Scientist: The target is the iron-sulfur cluster assembly protein CyaY from Gammaproteobacteria: MNNAEYIEIAEALYEVIEDTLDNWSEPNGVALDYENASGVLTIDCEDTNTQVIISRQQATHQIWVAAKSGGFHLVHDDKVWRCTKTDETLGELLSRTCTEQSSADVSFHHVDNVMDD

The starting antibody Fv, numbered sequentially along each chain, is: VH: DVQLQESGPSLVKPSQTLSLTCSVTGDSVKKRPWSWIRKFPGNRLEYMGYVLNPRYYHYNPSLKSRISITRDTSKNQYYLDLNSVTTEDTATYYCANFYLAYWGQGTLVTVSA VL: DIVLTQSPATLSVTPGNSVSLSCRASQSVKNYLHWYQQKSHESPRLLIKFAKTSESGIPSRFSGSGSGTDFTLSINSVETEDFGMYFCQQDYSKPYTFGGGTKLEIK

A model of the two together, with the target as the first chain:
Amino acid sequence: MNNAEYIEIAEALYEVIEDTLDNWSEPNGVALDYENASGVLTIDCEDTNTQVIISRQQATHQIWVAAKSGGFHLVHDDKVWRCTKTDETLGELLSRTCTEQSSADVSFHHVDNVMDD
Amino acid sequence: DVQLQESGPSLVKPSQTLSLTCSVTGDSVKKRPWSWIRKFPGNRLEYMGYVLNPRYYHYNPSLKSRISITRDTSKNQYYLDLNSVTTEDTATYYCANFYLAYWGQGTLVTVSA
Amino acid sequence: DIVLTQSPATLSVTPGNSVSLSCRASQSVKNYLHWYQQKSHESPRLLIKFAKTSESGIPSRFSGSGSGTDFTLSINSVETEDFGMYFCQQDYSKPYTFGGGTKLEIK
């Protein structure tokens, strides 16, 4: 994967994550606000007053996730973003961390599903 | 408020390409995936596919070689092209957002000689 | 493809009575099951998303339940404006699919 490909994939990924958050949070009784500042996406888990932070790591072509449970590095395996430590997909990792840090089940299934063809 | 509006021909001849436009107001076509759905006579709904961008899109396998969904972000529009139509493609066509919360009014397309 | 089987195909009800509509998936869709109403000459209207979450502006007499493979849409005290078609839809697995519908009609 070259830098131009990484940027294209990462931008599409962030659009899907934000669309998921826009559709998911308040209707399901889960308070998840977010802010994207220059490729750092901060998800505010209001119920626990904690955060899940997603950042682009262009130099390594990775996505990094910082959650209460730890720091995670994900690489693209030609299909999905996969955590190097836990082998979770990004959708699975965000679902787990956001659910752990909120009052209800949260799903980011579409993060993997929309970009998987 | 998000609004979607289909436009295009109401009558298409067999073997031709059915081409429809969805005009979107109140949201950005480039920000999220956008869908096409059709409803056949007899109340059967079929999800046709979505477009996120030129790299990321999905077409129902039943339509794979015949369907194309594209977008023009400068016009805030996205498009359905269905090639080689037959009378079996007679349906009401809807554009909708990805989560199918906002639908166009629908446009009936009849495929007939 | 995930097949969504709706039953009954037609449900006749007197206004004021309560009804339940069934949707069964051929494999688990978790809570990625959504309910729509479509009246004659109208576009589908989203009622319930993620199995049990009401869309904004939907009357409280509509409610959803279930997870996995078995889902129910309940309409408490049916009103005359509720008659029409009801569809379930899954977006868990591609291709995304709709159920065959239940027609709710006046008895």
């Amino acid at each position: 994967m070259n830098n131009a490909e990484y940027i294209e994939i990462a931008e599409a990924l962030y659009e899907v994550i934000e669309d998921t958050l826009d559709n998911w949070s308040e209707p399901n009784g889960v308070a998840l606000d977010y802010e994207n500042a220059s490729g750092v996406l901060t998800i505010d888990c209001e119920d626990t007053n904690t955060q899940v932070i997603i950042s682009r790591q262009q130099a390594t072509h990775q996505i990094w996730v910082a959650a209460k449970s730890g720091g995670f590095h994900l690489v693209h395996d030609d299909k999905v973003w996969r955590c190097t430590k836990t082998d979770e997909t990004l959708g699975e990792l965000l679902s787990r961390t956001c659910t752990e840090q909120s009052s209800a089940d949260v799903s980011f299934h579409h993060v993997d599903n929309v970009m998987d063809d | 408020d998000v609004q979607l509006q289909e436009s295009g021909p109401s009558l298409v001849k067999p073997s031709q390409t059915l081409s429809l436009t969805c005009s979107v107001t109140g949201d950005s076509v480039k920000k999220r995936p956008w869908s096409w759905i059709r409803k056949f006579p007899g109340n059967r709904l079929e999800y046709m596919g979505y477009v996120l961008n030129p790299r990321y899109y999905h077409y129902n396998p039943s339509l794979k070689s015949r369907i194309s969904i594209t977008r023009d972000t400068s016009k805030n529009q996205y498009y359905l092209d269905l090639n080689s139509v037959t009378t079996e493609d007679t349906a009401t066509y809807y554009c909708a957002n990805f989560y199918l919360a906002y639908w166009g009014q629908g446009t009936l397309v009849t495929v007939s000689a | 493809d995930i097949v969504l089987t709706q039953s009954p195909a037609t449900l006749s009800v007197t206004p004021g009575n309560s009804v339940s509509l069934s949707c069964r998936a051929s494999q688990s869709v978790k809570n990625y099951l959504h309910w729509y109403q479509q009246k004659s000459h109208e576009s589908p209207r989203l009622l319930i998303k993620f199995a049990k979450t009401s869309e904004s502006g939907i009357p409280s007499r509509f409610s959803g339940s279930g997870s996995g493979t078995d889902f129910t849409l309940s309409i408490n005290s049916v009103e005359t404006e509720d008659f029409g078609m009801y569809f379930c839809q899954q977006d868990y697995s591609k291709p995304y699919t709709f159920g065959g519908g239940t027609k709710l009609e006046i008895k």

Colleague: All structures and binding effects here are model predictions, so experiments might show something different.

Scientist: If heavy-chain Y50W and light-chain D91V go into the binder, is the complex more or less stable?

Colleague: Much less stable, as predicted. Heavy-chain Y50 packs against target V114 and hydrogen-bonds to its backbone, while light-chain D91 holds target H110. The mutant has no reliable pose to separate their effects. The parent sequence stays, as it does unless a mutant improves on it.

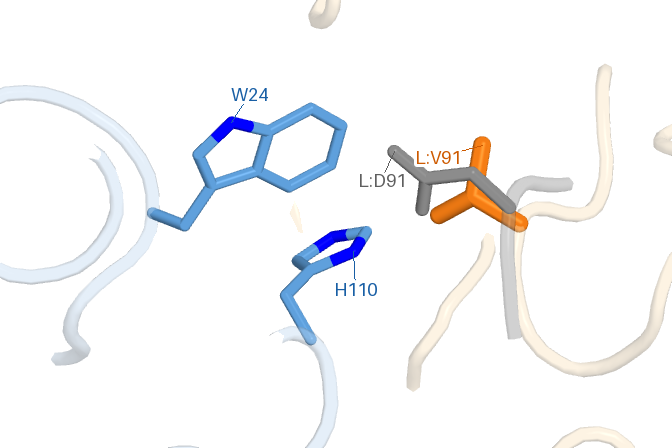
Light-chain D91V, with the old side chain gray, the new one orange, and target W24 and H110 blue. Throughout, dashed lines are the polar contacts of just the one model drawn; the text follows the consensus of the predictions, so the two can differ.

Scientist: Are heavy-chain R55S and light-chain K94A harmful or helpful?

Colleague: Very harmful, the model suggests. Serine trades a salt bridge with target E8 for a hydrogen bond to E5, and alanine loses lysine's bonds to the backbone of target N113 and D116. The binder shifts, and heavy-chain R32 loses its salt bridges to target D19 and D22.

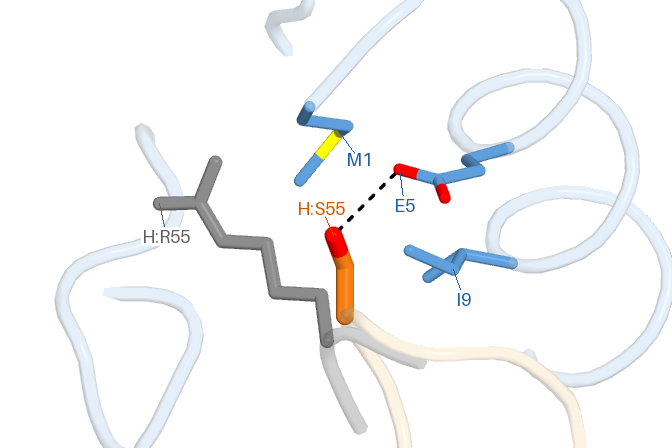
Heavy-chain R55S near target M1, E5 and I9, with the old binder laid onto the new pose.

Scientist: Relative to the parent sequence, does heavy-chain K30N bind more tightly or loosely?

Colleague: Far more loosely, by prediction, with no dependable pose. The lysine only grazes target E15, so contacts don't explain it. Losing positive charge near an acidic target may matter.

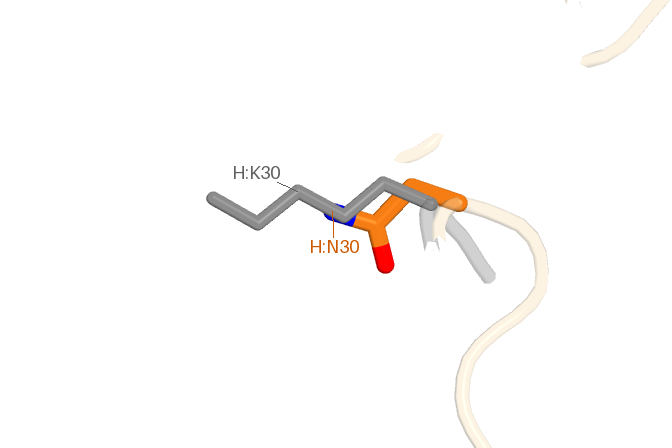
Heavy-chain K30N, with no target residue close enough to draw.

Scientist: Does heavy-chain R55Y make the association less stable?

Colleague: Yes, predicted stability falls. Tyrosine still rests against target E8 but gives up the salt bridge and the packing on target I9, suggesting that arginine's charge and reach are useful here.

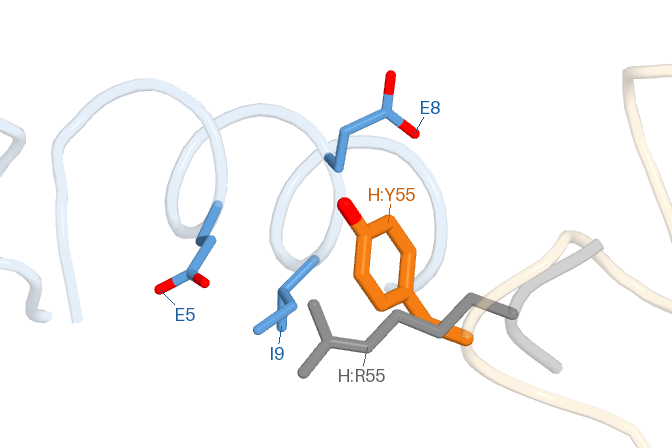
Heavy-chain R55Y near target E5, E8 and I9.

Scientist: With light-chain Y96K, is the complex more or less stable?

Colleague: Much less stable in the model. The tyrosine hydrogen-bonds to target N113, and with flexible, charged lysine the binder cannot be placed confidently.

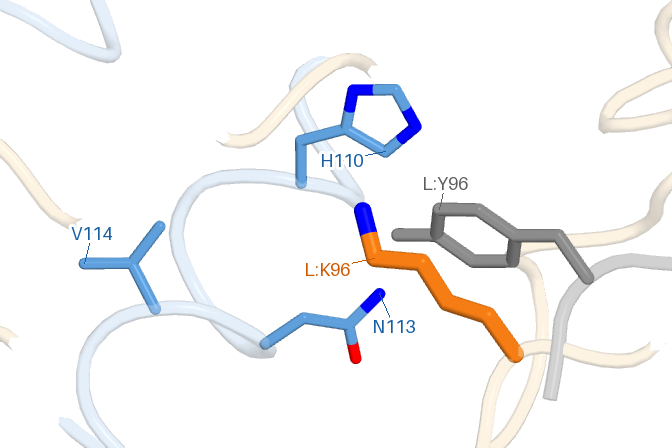
Light-chain Y96K near target H110, N113 and V114.

Scientist: Is light-chain Y96Q harmful or helpful?

Colleague: Very harmful, by prediction, and the pose is again uncertain. Glutamine can hydrogen-bond too, so the ring's shape and reach probably matter beside target N113.

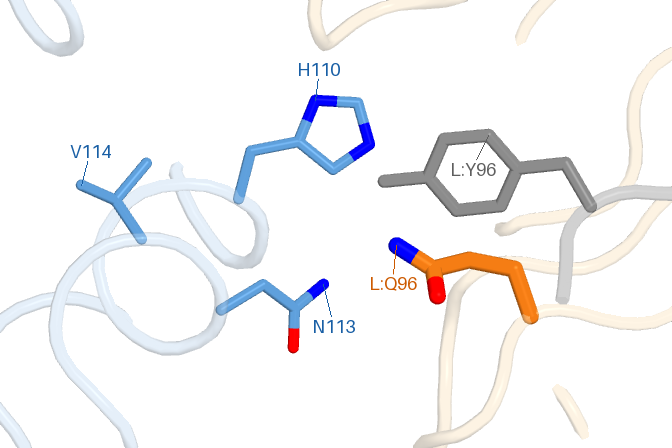
Light-chain Y96Q near target H110, N113 and V114.

Scientist: Do heavy-chain N53Y and light-chain Y32H give a tighter or looser binder?

Colleague: Much looser, as computed. The new tyrosine gains packing against target A12. The smaller histidine keeps the hydrogen bond to target S107 and contact with H109, but no longer packs against S107 or H110. Either mutation could be responsible.

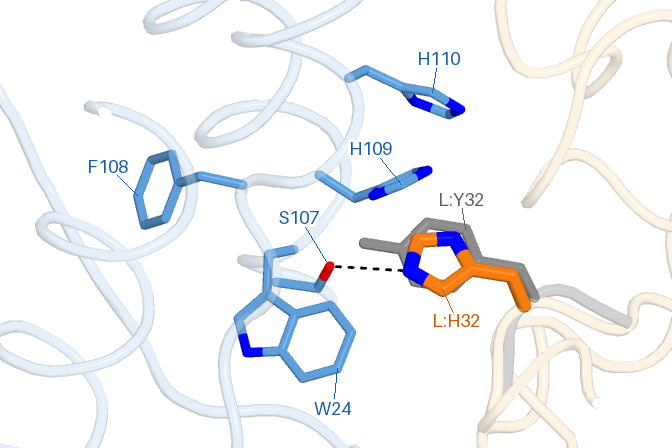
Light-chain Y32H near target S107, H109 and H110.

Scientist: Do heavy-chain Y50L and R55M destabilize the association?

Colleague: Yes, sharply, in the prediction, and no clear pose emerges. Both replacements are nonpolar: leucine cannot hydrogen-bond to the backbone of target V114, and methionine cannot form a salt bridge with target E8.

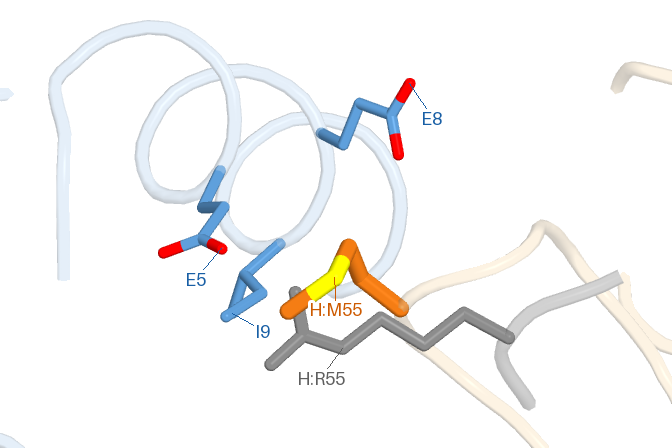
Heavy-chain R55M near target E5, E8 and I9.

Scientist: If light-chain T53I and K94H go in, is the complex more or less stable?

Colleague: The modelled complex is far less stable, its geometry uncertain. Isoleucine lacks the hydroxyl with which threonine can bond to target N28, and histidine may be too short to reach the backbone of target N113 and D116.

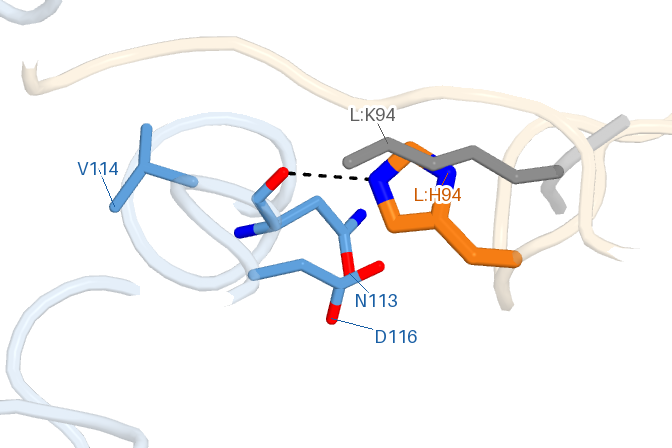
Light-chain K94H near target N113, V114 and D116.

Scientist: Does heavy-chain Y99T harm or help?

Colleague: It is predicted to harm greatly, leaving no trustworthy pose. Tyrosine lies across target D19, N23 and H110, a span that little threonine probably cannot cover.

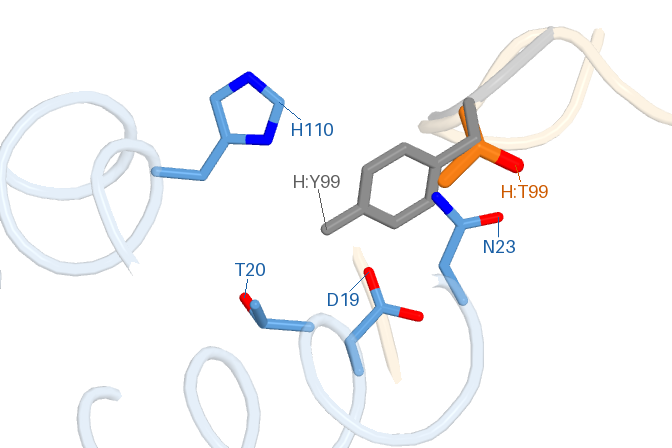
Heavy-chain Y99T laid onto the earlier design's pose, near target D19, T20, N23 and H110.

Scientist: Is the mutant with heavy-chain N53D and F98I tighter or looser?

Colleague: Much looser, by prediction, with no settled placement. The asparagine only brushes target A12, while the phenylalanine packs against target H110 and V114. Losing that ring could hurt, as could adding negative charge near an acidic helix.

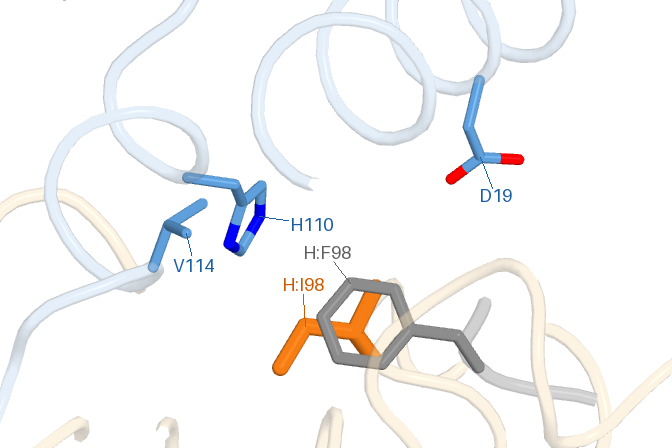
Heavy-chain F98I near target D19, H110 and V114.

Scientist: Does heavy-chain P33I make the association less stable?

Colleague: No, it is predicted to become more stable. Proline hardly reaches target D19 and V114, whereas isoleucine packs against both V16 and V114. Its branched hydrocarbon appears to suit those two valines. This mutant becomes the parent sequence.

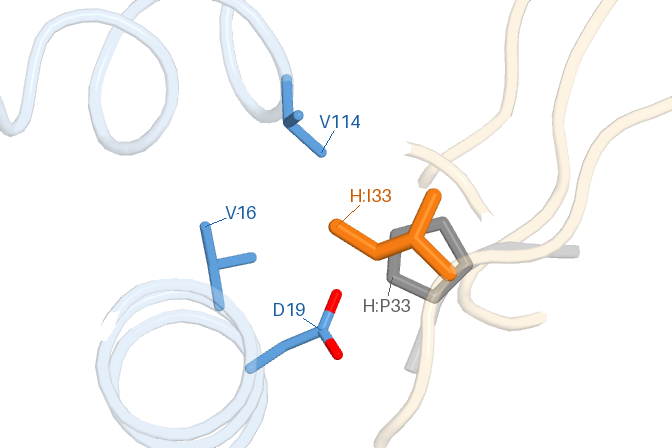
Heavy-chain P33I near target V16, D19 and V114.

Scientist: With heavy-chain Y50I and light-chain K49R, is the complex more or less stable?

Colleague: Far less stable, as modelled. The framework arginine gains a hydrogen bond to target N23 and packing on P27. Isoleucine still touches target V114 but loses the backbone bond. Every replacement of heavy-chain Y50 so far fares badly, though always alongside another mutation.

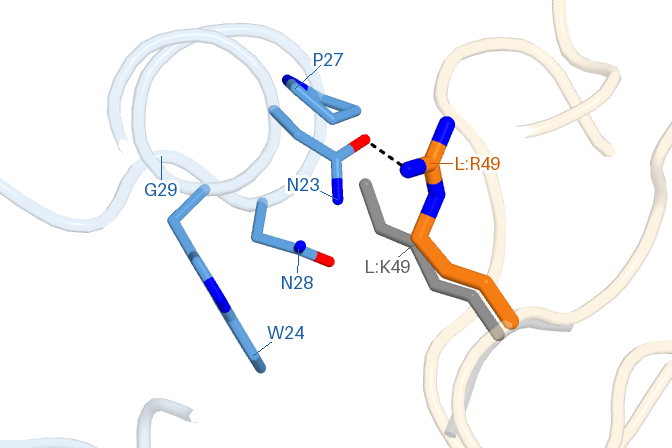
Light-chain K49R near target N23, W24 and P27.

Scientist: Is light-chain F50S harmful or helpful?

Colleague: Neither, the model suggests. Serine loses most of the ring's contact with target W24, but new packing elsewhere, including heavy-chain L52 against target V16, may compensate. The parent sequence keeps phenylalanine.

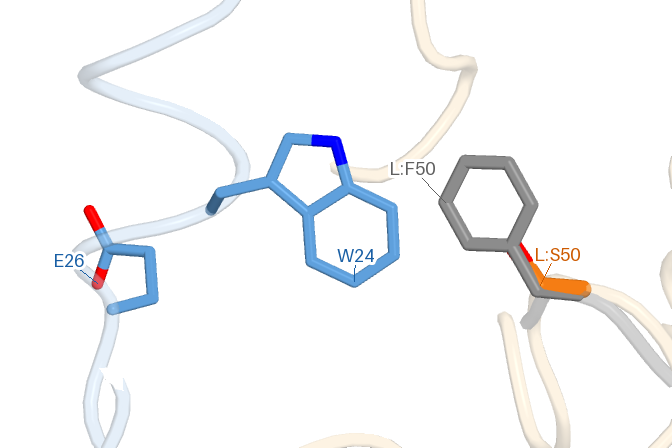
Light-chain F50S near target W24 and E26.

Scientist: Relative to the parent sequence, do heavy-chain Y99F and A101T tighten or loosen binding?

Colleague: They tighten predicted binding, and both carry forward. Phenylalanine stays against target D19, T20 and N23, though tyrosine's hydrogen bonds to T20 and packing on H110 go. Threonine just reaches target N23. Meanwhile, heavy-chain R32 swaps its salt bridge with target D22 for one with E26, and the backbone of heavy-chain I33 bonds to target D19.

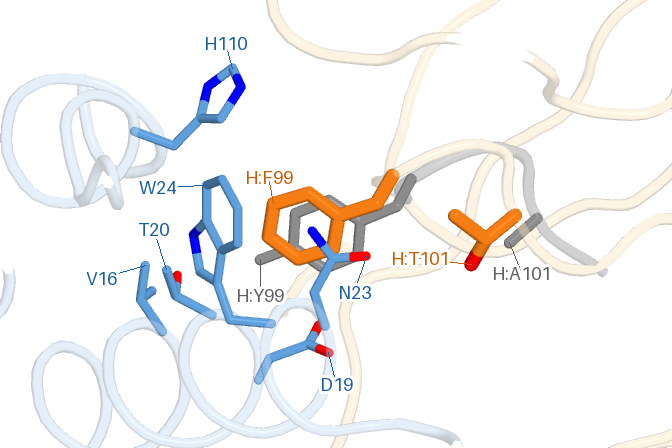
Heavy-chain Y99F and A101T near target D19, T20, N23 and H110.

Scientist: Do heavy-chain F98L and light-chain Y32F make the association less stable?

Colleague: No, computed stability is about the same, and neither is kept. Leucine retains target H110 but loses V114, while phenylalanine packs against target H109 as tyrosine does. New hydrogen bonds, including heavy-chain T101 to target N23, may offset the loss.

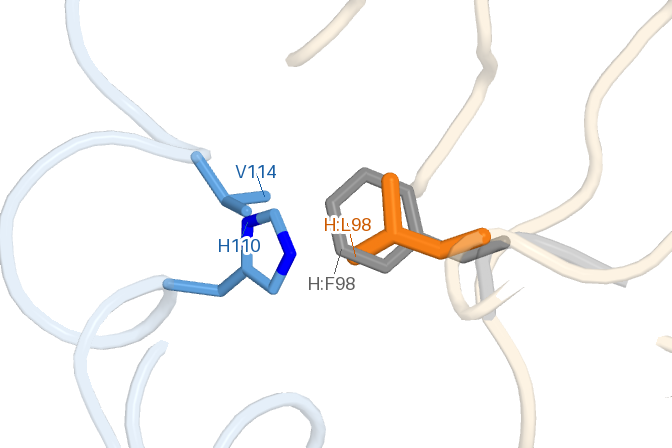
Heavy-chain F98L near target H110 and V114.

Scientist: If light-chain D91E and K94N go in, is the complex more or less stable?

Colleague: Much less stable, by prediction. The longer glutamate loses the hydrogen bonds to target H109 and H110, and the shorter asparagine loses those to target N113 and D116. The binder moves, and heavy-chain I33 loses its packing against both target valines.

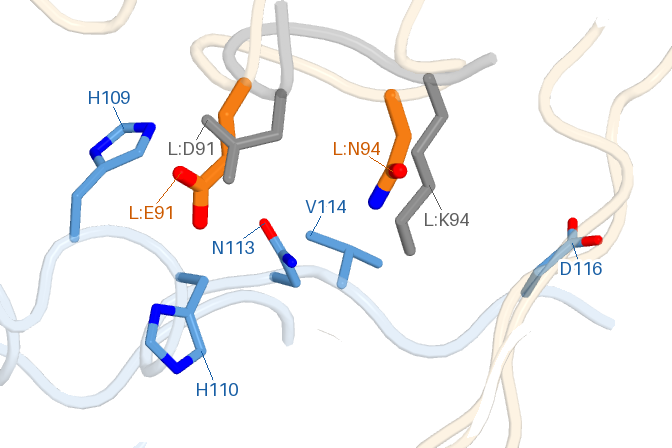
Light-chain D91E and K94N near target H109, H110, N113 and D116.

Scientist: Is heavy-chain F99Y harmful or helpful?

Colleague: Harmful, in the model. The restored tyrosine hydrogen-bonds to target D19 and T20, but heavy-chain I33 loses its packing on target V16 and its backbone bond to D19. With heavy-chain T101 unchanged, this isolates a preference for phenylalanine, perhaps because accommodating the hydroxyl disturbs neighboring contacts.

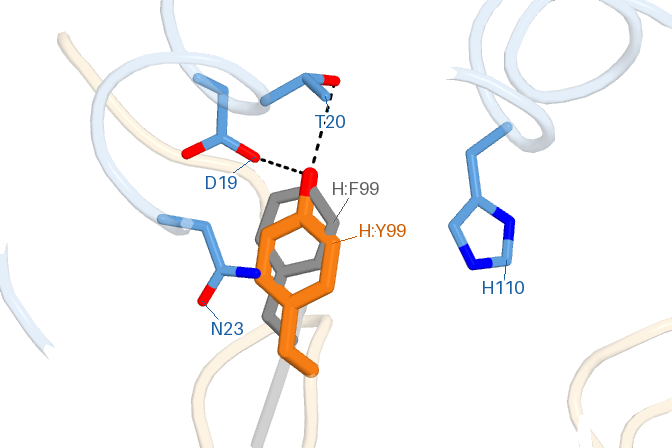
Heavy-chain F99Y near target D19, T20, N23 and H110.

Scientist: Which design is best overall?

Colleague: The one carrying heavy-chain P33I, Y99F and A101T, predicted to bind far better than the start: VH: DVQLQESGPSLVKPSQTLSLTCSVTGDSVKKRIWSWIRKFPGNRLEYMGYVLNPRYYHYNPSLKSRISITRDTSKNQYYLDLNSVTTEDTATYYCANFFLTYWGQGTLVTVSA VL: DIVLTQSPATLSVTPGNSVSLSCRASQSVKNYLHWYQQKSHESPRLLIKFAKTSESGIPSRFSGSGSGTDFTLSINSVETEDFGMYFCQQDYSKPYTFGGGTKLEIK

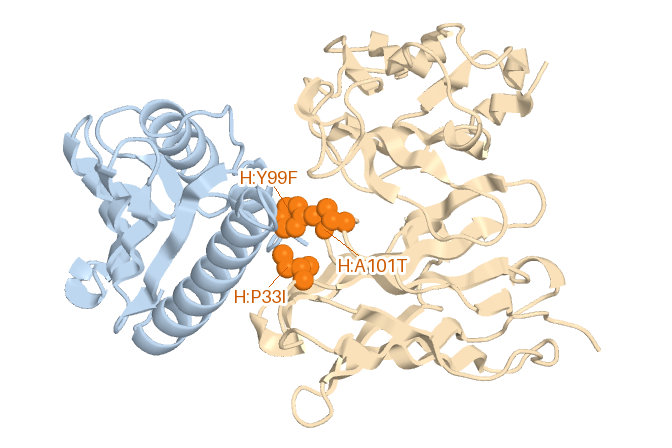
The final complex, with the target pale blue, the binder pale orange and the side chains that differ from the start as orange spheres.

Scientist: What does this target want from a binder?

Colleague: The predictions favor nonpolar packing with polar anchors around it. On the heavy chain, that means isoleucine at 33 against target V16 and V114, phenylalanine at 99 along target D19, T20 and N23, and a bulky hydrophobe at 98 against target H110. The likely anchors are heavy-chain R32 at target D19 and E26, heavy-chain Y50 at the target V114 backbone, light-chain D91 at target H109 and H110, and light-chain K94 at the backbone of target N113 and D116.

They disfavor shrinking heavy-chain 99 to threonine or replacing light-chain Y96 with a flexible polar residue. They also disfavor removing positive charge at heavy-chain K30 or R55, although neither holds a steady contact in the final complex. The case for keeping heavy-chain Y50 and light-chain D91 and K94 is less certain, since it rests on paired mutations.